Client: The target is a DUF4286 domain-containing protein from Actinomycetes.

Target sequence: MTKFHYVVLTNPVTGREDEFNDWYSNTHVHDVLRVPGFVAAQRFELAGAAQRAEPPYPWSYLALYEIETDDLPSVMDDLARRYNTDDMVISESMHPERLGLIYEAITDRHEAPAQAKS

Starting minibinder: SEKEKRKKEFLIVQRLYALIYETELDLLVNVAQGKEEEDFLELLEKVEEVRELIKEAYEEGDLARSYAEGFLAWLEELEEDIEEAVEEARKR

Predicted structure:
């Protein structure tokens, strides 16, 4: 099976941040993981310090999905069939402007060597 | 300042990309769910709104010609795909 990462960048509707995060973390991530081919997910918030670029930062949240499949179009079609239905309710607290791209793995996963401590 | 111009253009580029992506995602979802002709016609309205935003940003000097041309080309391809989806919906 081929490995992919689906990188989704989103923002909450202003003033509905708690509703957005509650829905995304407790409902949406799990609905996406029910789609065959999705094998893992993790959500991230834009880090508050040490960004290399200066503001502005247009995306406050990342959802990173791992997909393993021999038929990526079929997996994404299945996701599209569920999207904004009873199988995958979409909260109005998510800003409609969002960005999502799928990347195919071109290496094995590289890990840092264990580092000695004094 | 030139730094402030680059930051403004960066935000416009990110917004335009997100708007076209949203419309493309809506098309894919509507096709997958067998939506009706009117749902696809709404997407053509979104295309026209984004086209006007691109032209406006270019005319105001907020968006470089190369970005404007690239986004307009992407919109033209998306428009063709939506029109194809409208035609397929009419056959149903």
């Amino acid at each position: 099976m081929t490995k992919f990462h689906y990188v989704v960048l989103t923002n909450p509707v202003t003033g509905r941040e708690d509703e957005f995060n509650d829905w995304y973390s407790n409902t949406h991530v799990h609905d996406v993981l029910r789609v065959p081919g999705f094998v893992a997910a993790q959500r991230f918030e834009l880090a508050g310090a040490a960004q290399r670029a200066e503001p502005p930062y247009p995306w406050s949240y990342l959802a990173l999905y791992e997909i393993e499949t021999d038929d990526l179009p079929s997996v994404m079609d299945d996701l599209a069939r569920r999207y904004n239905t009873d199988d995958m309710v979409i909260s109005e607290s998510m800003h409609p402007e969002r960005l999502g791209l799928i990347y195919e793995a071109i290496t094995d996963r590289h890990e840092a060597p264990a580092q000695a401590k004094s | 300042s030139e730094k402030e111009k680059r930051k403004k253009e960066f935000l416009i580029v990110q917004r335009l990309y997100a708007l076209i992506y949203e419309t493309e995602l809506d098309l894919l979802v509507n096709v997958a769910q067998g939506k009706e002709e009117e749902d696809f016609l709404e997407l053509l309205e979104k295309v026209e709104e984004v086209r006007e935003l691109i032209k406006e940003a270019y005319e105001e000097g907020d968006l470089a010609r190369s970005y404007a041309e690239g986004f307009l080309a992407w919109l033209e391809e998306l428009e063709e795909d939506i029109e194809e989806a409208v035609e397929e919906a009419r056959k149903r």

Consultant: All structures and binding changes here are computed predictions, unconfirmed by measurement.

Client: The first mutant has isoleucine in place of binder Lys7, tryptophan in place of Tyr17 and glutamine in place of Asp26. Lys7 contacts target Glu54, Pro55 and Pro56, Tyr17 meets target Leu99, and Asp26 grazes target Arg98. Does it retain, exceed or fall short of the starting binding?

Consultant: It is predicted to fall far short, with no reliable docking. Losing lysine's salt bridge and backbone hydrogen bond may contribute, but the three effects are inseparable.

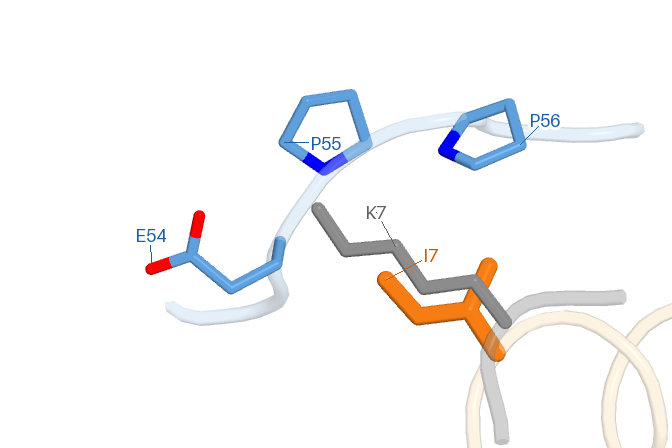
Isoleucine (orange) in place of binder Lys7 (gray), with target Glu54, Pro55 and Pro56 (blue). Here and below, any dashes link polar atoms that lie close in one sampled model; a bond that most other predictions lack is treated as absent in the text.

Client: Will phenylalanine in place of Glu22, which rests against target Pro96, let the binder engage more strongly?

Consultant: No, far less strongly, by prediction. No convincing complex emerges, perhaps because the ring is too bulky here.

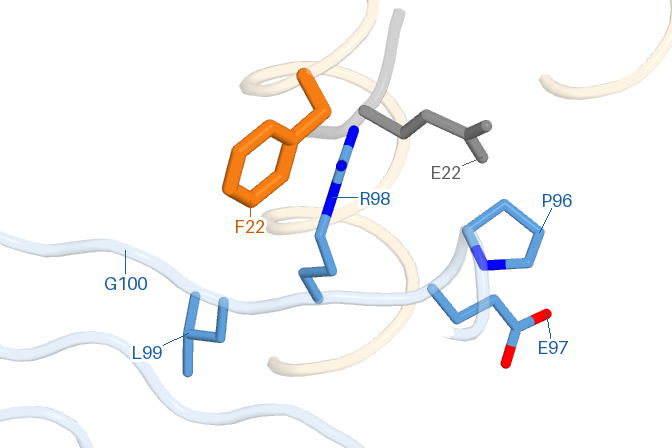
Phenylalanine in place of Glu22, with target Pro96 through Gly100.

Client: Leu25 only brushes target Arg98. Can I order phenylalanine in its place without worrying about losing binding?

Consultant: Yes, predicted binding improves greatly. Phe25 lies against target Tyr83, probably burying more nonpolar surface. This becomes the current lead.

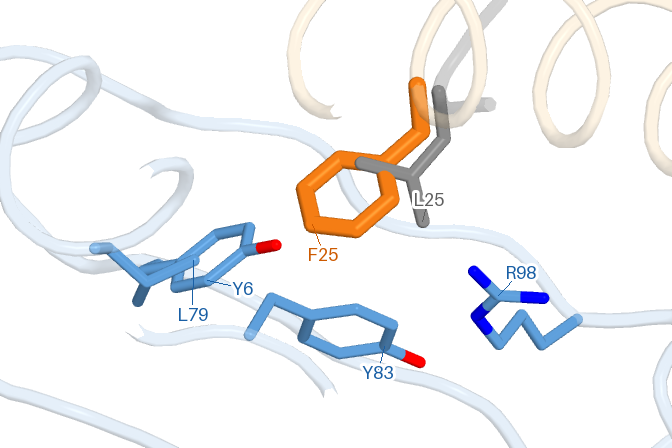
Phenylalanine in place of Leu25, with target Leu79, Tyr83 and Arg98.

Client: Take asparagine in place of Lys7, tyrosine in place of Phe10 and valine in place of Gln33. Lys7 pairs with target Glu54, Phe10 meets target Pro58, and Gln33 hydrogen-bonds to the target backbone. Is this a gain-of-binding mutant?

Consultant: No, it loses heavily in the predictions and has no dependable placement. Valine cannot make glutamine's hydrogen bonds, one possible cause among several.

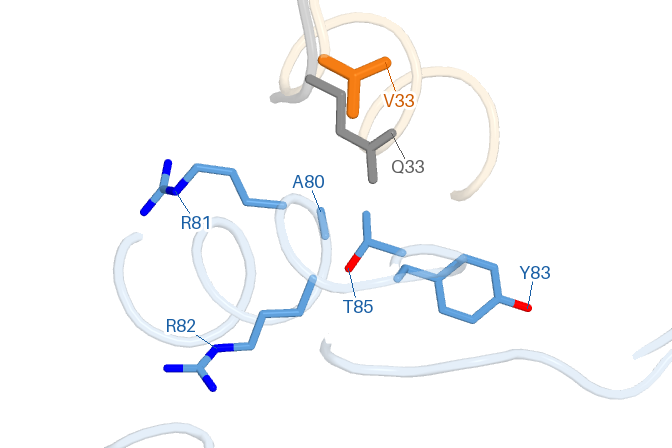
Valine in place of Gln33, with target Ala80, Arg81 and Tyr83.

Client: Does aspartate in place of Phe25, the partner of target Tyr83, leave binding unchanged?

Consultant: No, computed binding goes down. Asp25 forms a salt bridge with target Arg98, but the Tyr83 contact disappears and binder Leu28 leaves target Ala80. Charge pairing apparently cannot replace that packing.

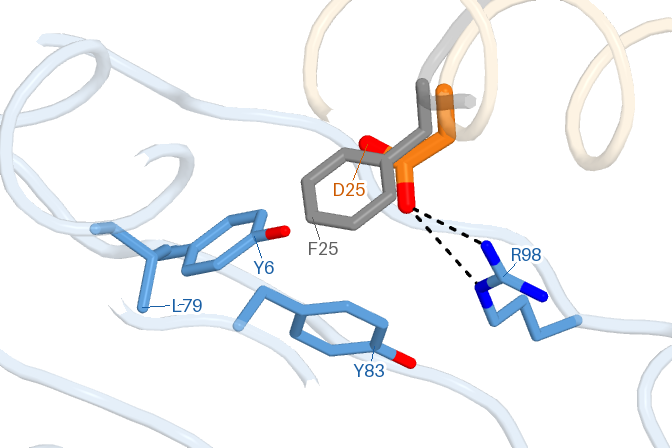
Aspartate in place of Phe25, with target Tyr83 and Arg98.

Client: With leucine in place of Phe10, which touches target Pro58, is the current lead's binding retained, exceeded or missed?

Consultant: Predicted binding falls short. Leu10 makes no lasting target contact, suggesting that proline's ring is better met by an aromatic face.

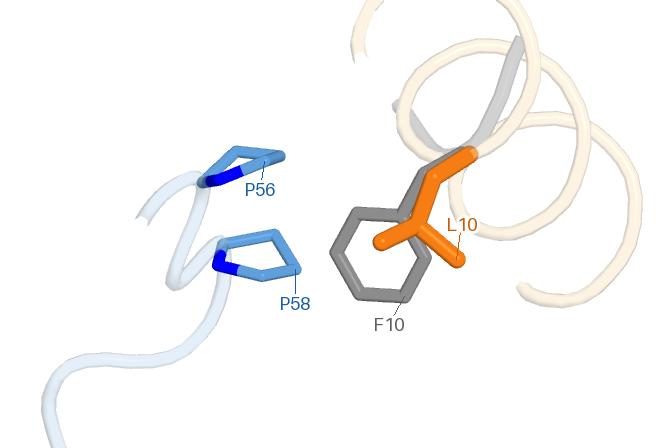
Leucine in place of Phe10, with target Pro56 and Pro58.

Client: Ala18 nestles against target Trp59, Glu97 and Arg98. Will tryptophan in its place strengthen engagement?

Consultant: No, modelled binding is much weaker. Trp18 still reaches Trp59 and Glu97, but binder Leu19 and Glu22 lose target Glu97 and Pro96, respectively. The large ring may prop the helix away.

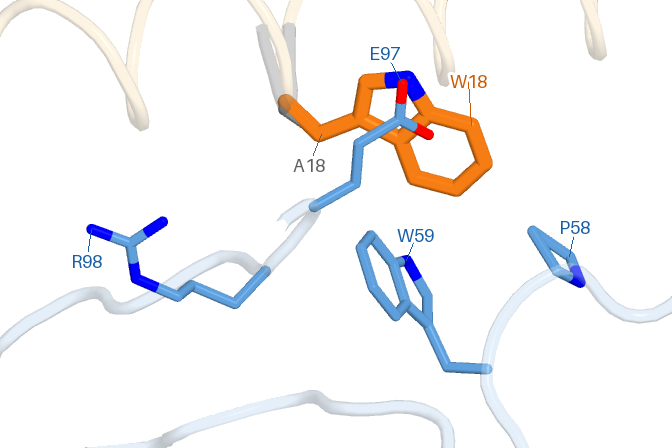
Tryptophan in place of Ala18, with target Trp59, Glu97 and Arg98.

Client: Gln33 hydrogen-bonds to the backbone of target Ala80, Arg81 and Tyr83. Can I safely order glutamate in its place?

Consultant: No, binding is expected to drop sharply, and the docking becomes uncertain. Glutamate has a similar shape but lacks the amide donor, which the carbonyls at this target helix's end probably need.

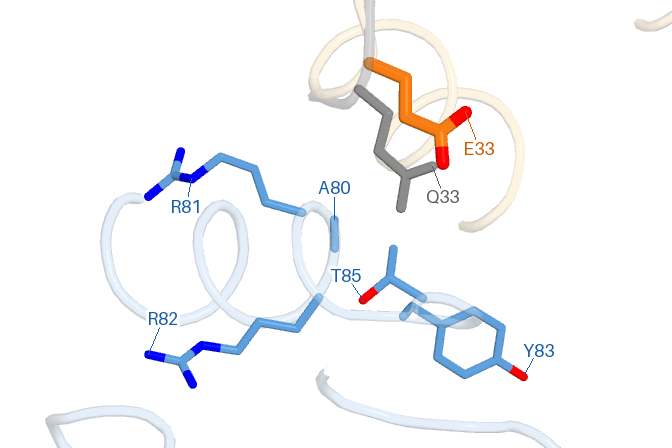
Glutamate in place of Gln33, with target Ala80, Arg81 and Tyr83.

Client: Consider phenylalanine in place of Gln14, which touches target Pro58, and isoleucine in place of both Leu28 and Val29. Those two touch target Ala80, and Val29 also meets target Tyr83. Should this count as a gain?

Consultant: No, a large loss is predicted. Phe14 adds target Trp59 and binder Phe25 adds target Arg98, but Ile28 only skims Ala80 and Ile29 keeps just Tyr83. A poorer fit around Ala80 may contribute.

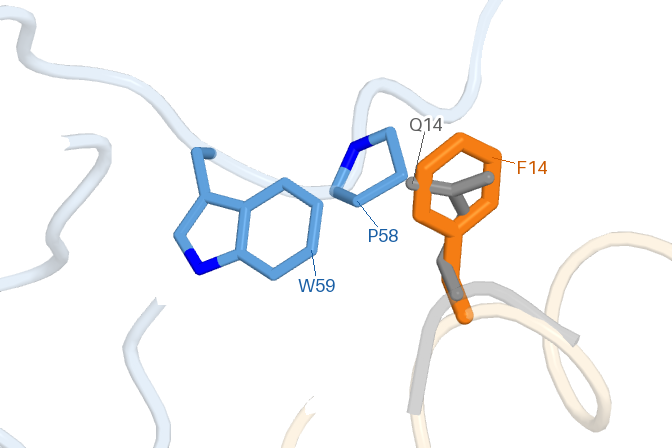
Phenylalanine in place of Gln14, with target Pro58 and Trp59.

Client: Does phenylalanine in place of Leu28, beside target Ala80, leave binding unchanged?

Consultant: Yes, about unchanged in the predictions. The ring adds target Met76 and Asp77 while binder Ala32 loses target Arg81, possibly an even trade. The current lead keeps Leu28.

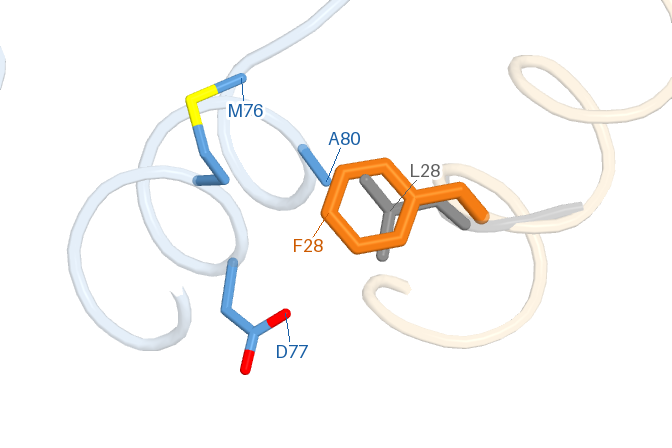
Phenylalanine in place of Leu28, with target Met76, Asp77 and Ala80.

Client: Next is lysine in place of Leu11, against target Pro56, and glycine in place of Ala18, against target Trp59, Glu97 and Arg98. Does this match, exceed or fall short of the current lead?

Consultant: It falls far short computationally, with no trustworthy bound arrangement. Lysine may suit proline poorly, and glycine may loosen the helix; either could matter.

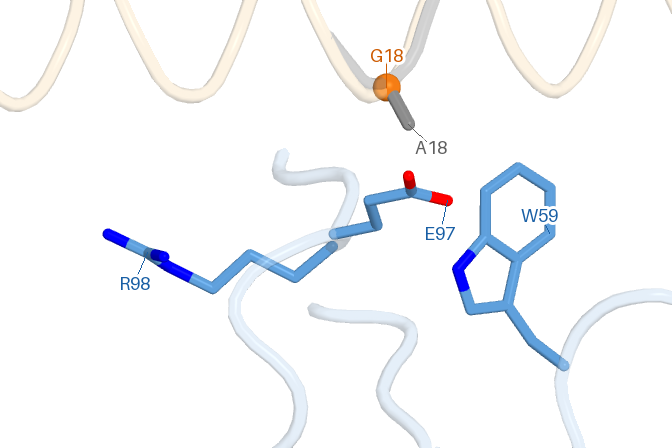
Glycine in place of Ala18, with target Trp59, Glu97 and Arg98.

Client: Will leucine in place of Phe10, glycine in place of Leu19 and serine in place of Tyr21 bind more strongly? The originals touch target Pro58, Glu97 and the Leu99–Gly100 stretch, respectively.

Consultant: No, far less strongly, the predictions say. Leu10 and Gly19 lose steady contact and Ser21 hardly reaches its partners. A new salt bridge from binder Glu22 to target Arg98 apparently cannot compensate.

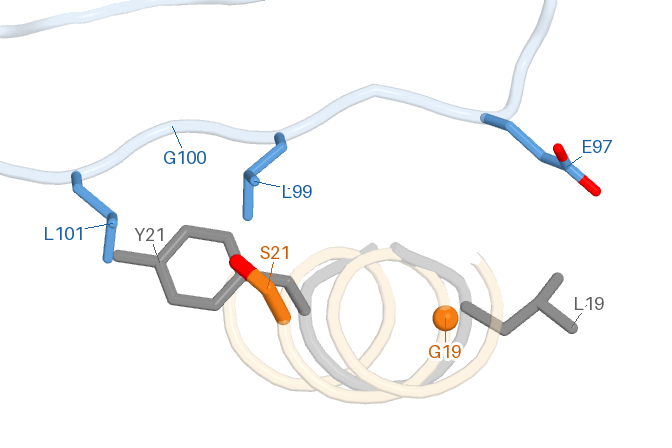
Serine in place of Tyr21 and glycine in place of Leu19, with target Glu97, Leu99 and Gly100.

Client: Tyr21 meets target Leu99 and Gly100, and Ala32 meets target Ala80 and Arg81. Can I order asparagine in place of both without losing binding?

Consultant: Yes, binding is expected to improve. Asn21 keeps Leu99 and hydrogen-bonds to the Gly100 backbone, while Asn32 adds a hydrogen bond to target Asp77. Binder Leu28 gains target Met76, and binder Glu22 loses target Pro96. Either hydrogen bond could explain the gain, and both substitutions join the current lead.

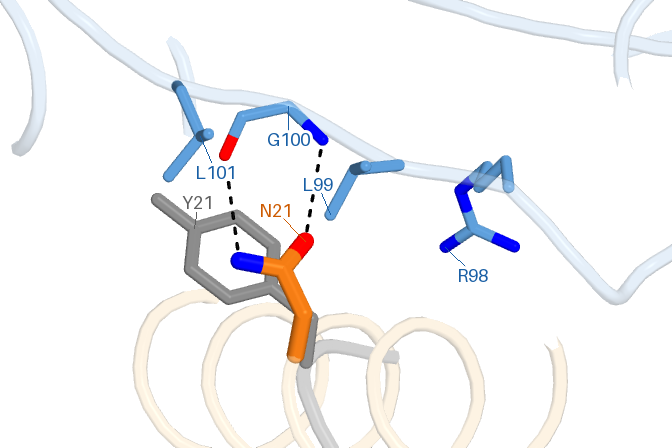
Asparagine in place of Tyr21, with target Leu99 and Gly100.

Client: Should isoleucine in place of Gln33, still bonded to the backbone of target Ala80, Arg81 and Tyr83, be considered a gain?

Consultant: No, predicted binding falls steeply, leaving no credible complex. Like valine and glutamate, isoleucine lacks a side-chain donor, the likely shared problem.

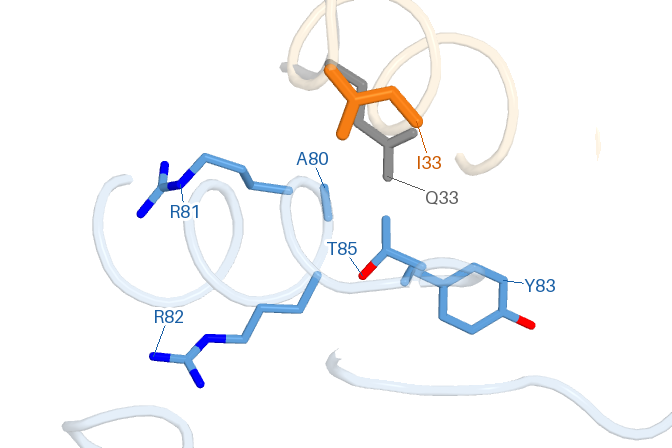
Isoleucine in place of Gln33, with target Ala80, Arg81 and Tyr83.

Client: Leu11 touches target Pro56, and Asn32 touches target Asp77, Ala80 and Arg81. Does tryptophan in place of each leave binding unchanged?

Consultant: No, computed binding goes far down. Trp11 shifts to target Pro58, which binder Gln14 loses. Trp32 still hydrogen-bonds to Asp77 but leaves Ala80, and binder Leu28 loses target Met76. Crowding at either site is plausible.

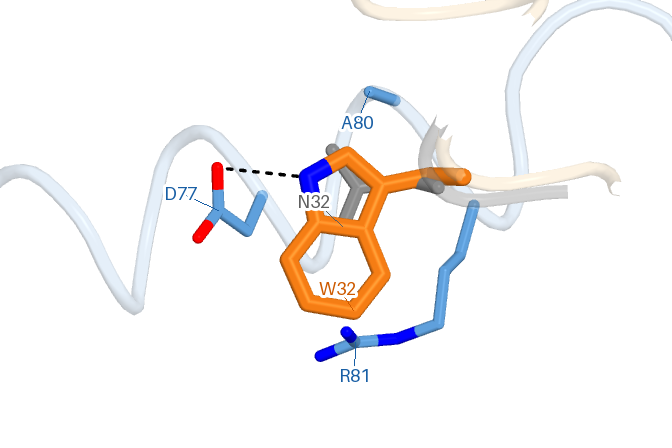
Tryptophan in place of Asn32, with target Asp77, Ala80 and Arg81.

Client: Take isoleucine in place of Arg15 and aspartate in place of Leu19 and Glu22. Arg15 salt-bridges target Glu97, which Leu19 also touches, and Glu22 meets target Arg98. Does this retain, exceed or fall short of the current lead's binding?

Consultant: It falls short, by prediction. Asp22 gains a salt bridge to Arg98, but Ile15 loses the one to Glu97, and Asp19 probably repels that glutamate.

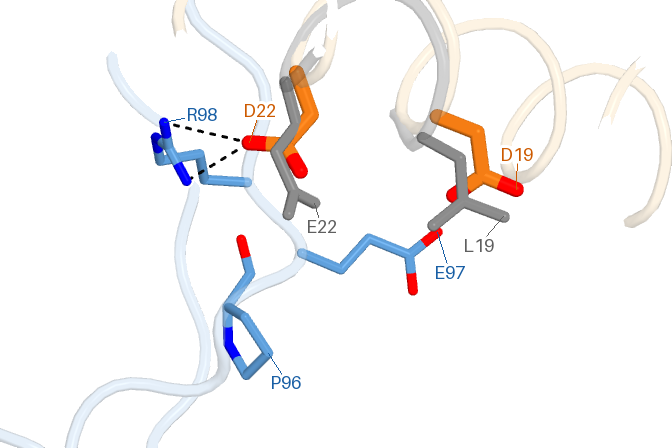
Aspartate in place of Glu22 and Leu19, with target Pro96, Glu97 and Arg98.

Client: Will asparagine in place of Gln14, glycine in place of Glu22 and lysine in place of Asn32 engage more strongly? The originals' target partners include Pro58, Arg98 and Asp77, respectively.

Consultant: Yes, stronger binding is predicted. Asn14 keeps Pro58 and hydrogen-bonds to target Trp59, while Lys32 salt-bridges Asp77 despite the target's positive Arg81 nearby. Gly22 scarcely meets Arg98, binder Phe25 gains target Leu79, and binder Leu28 loses target Met76. The new polar contacts may explain the gain, though none is isolated. All three substitutions are kept.

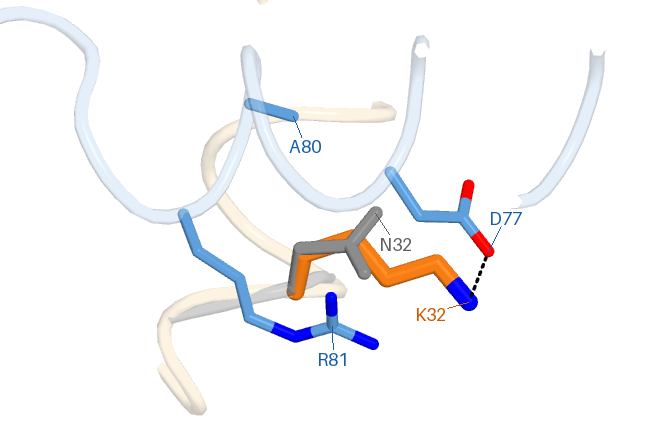
Lysine in place of Asn32, with target Asp77, Ala80 and Arg81.

Client: Which design is best overall?

Consultant: That one, with Asn14, Asn21, Gly22, Phe25 and Lys32, is predicted to bind far better than the start: SEKEKRKKEFLIVNRLYALINGTEFDLLVNVKQGKEEEDFLELLEKVEEVRELIKEAYEEGDLARSYAEGFLAWLEELEEDIEEAVEEARKR

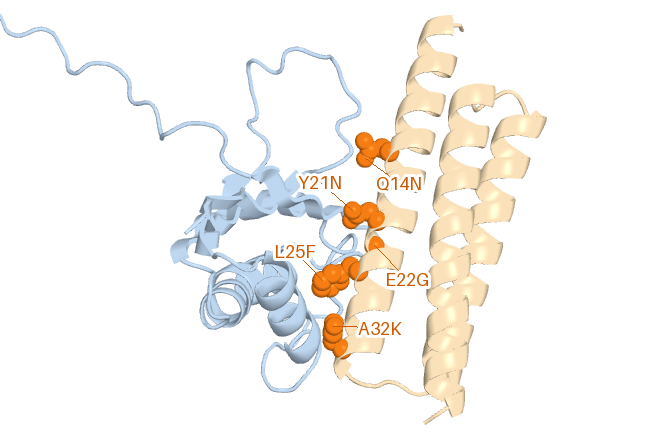
The final complex, with the target pale blue, the binder pale orange and side chains differing from the start as orange spheres.

Client: What does this target want from a binder?

Consultant: The predictions favor an interface along the binder's first helix. Single substitutions give the clearest evidence: aromatic Phe10 against target Pro58, small Ala18 against target Trp59, aromatic Phe25 against target Tyr83, and the amide of Gln33 bonded to the target backbone.

Combined substitutions more tentatively favor binder Asn14 and Asn21 for hydrogen bonds to target Trp59 and Gly100, and positive Arg15 and Lys32 opposite target Glu97 and Asp77.

The predictions argue against bulky rings at binder positions 18 and 22, a negative charge beside target Glu97, and giving up Gln33 or either phenylalanine. Extra contacts alone need not help, as binder Phe28 illustrates.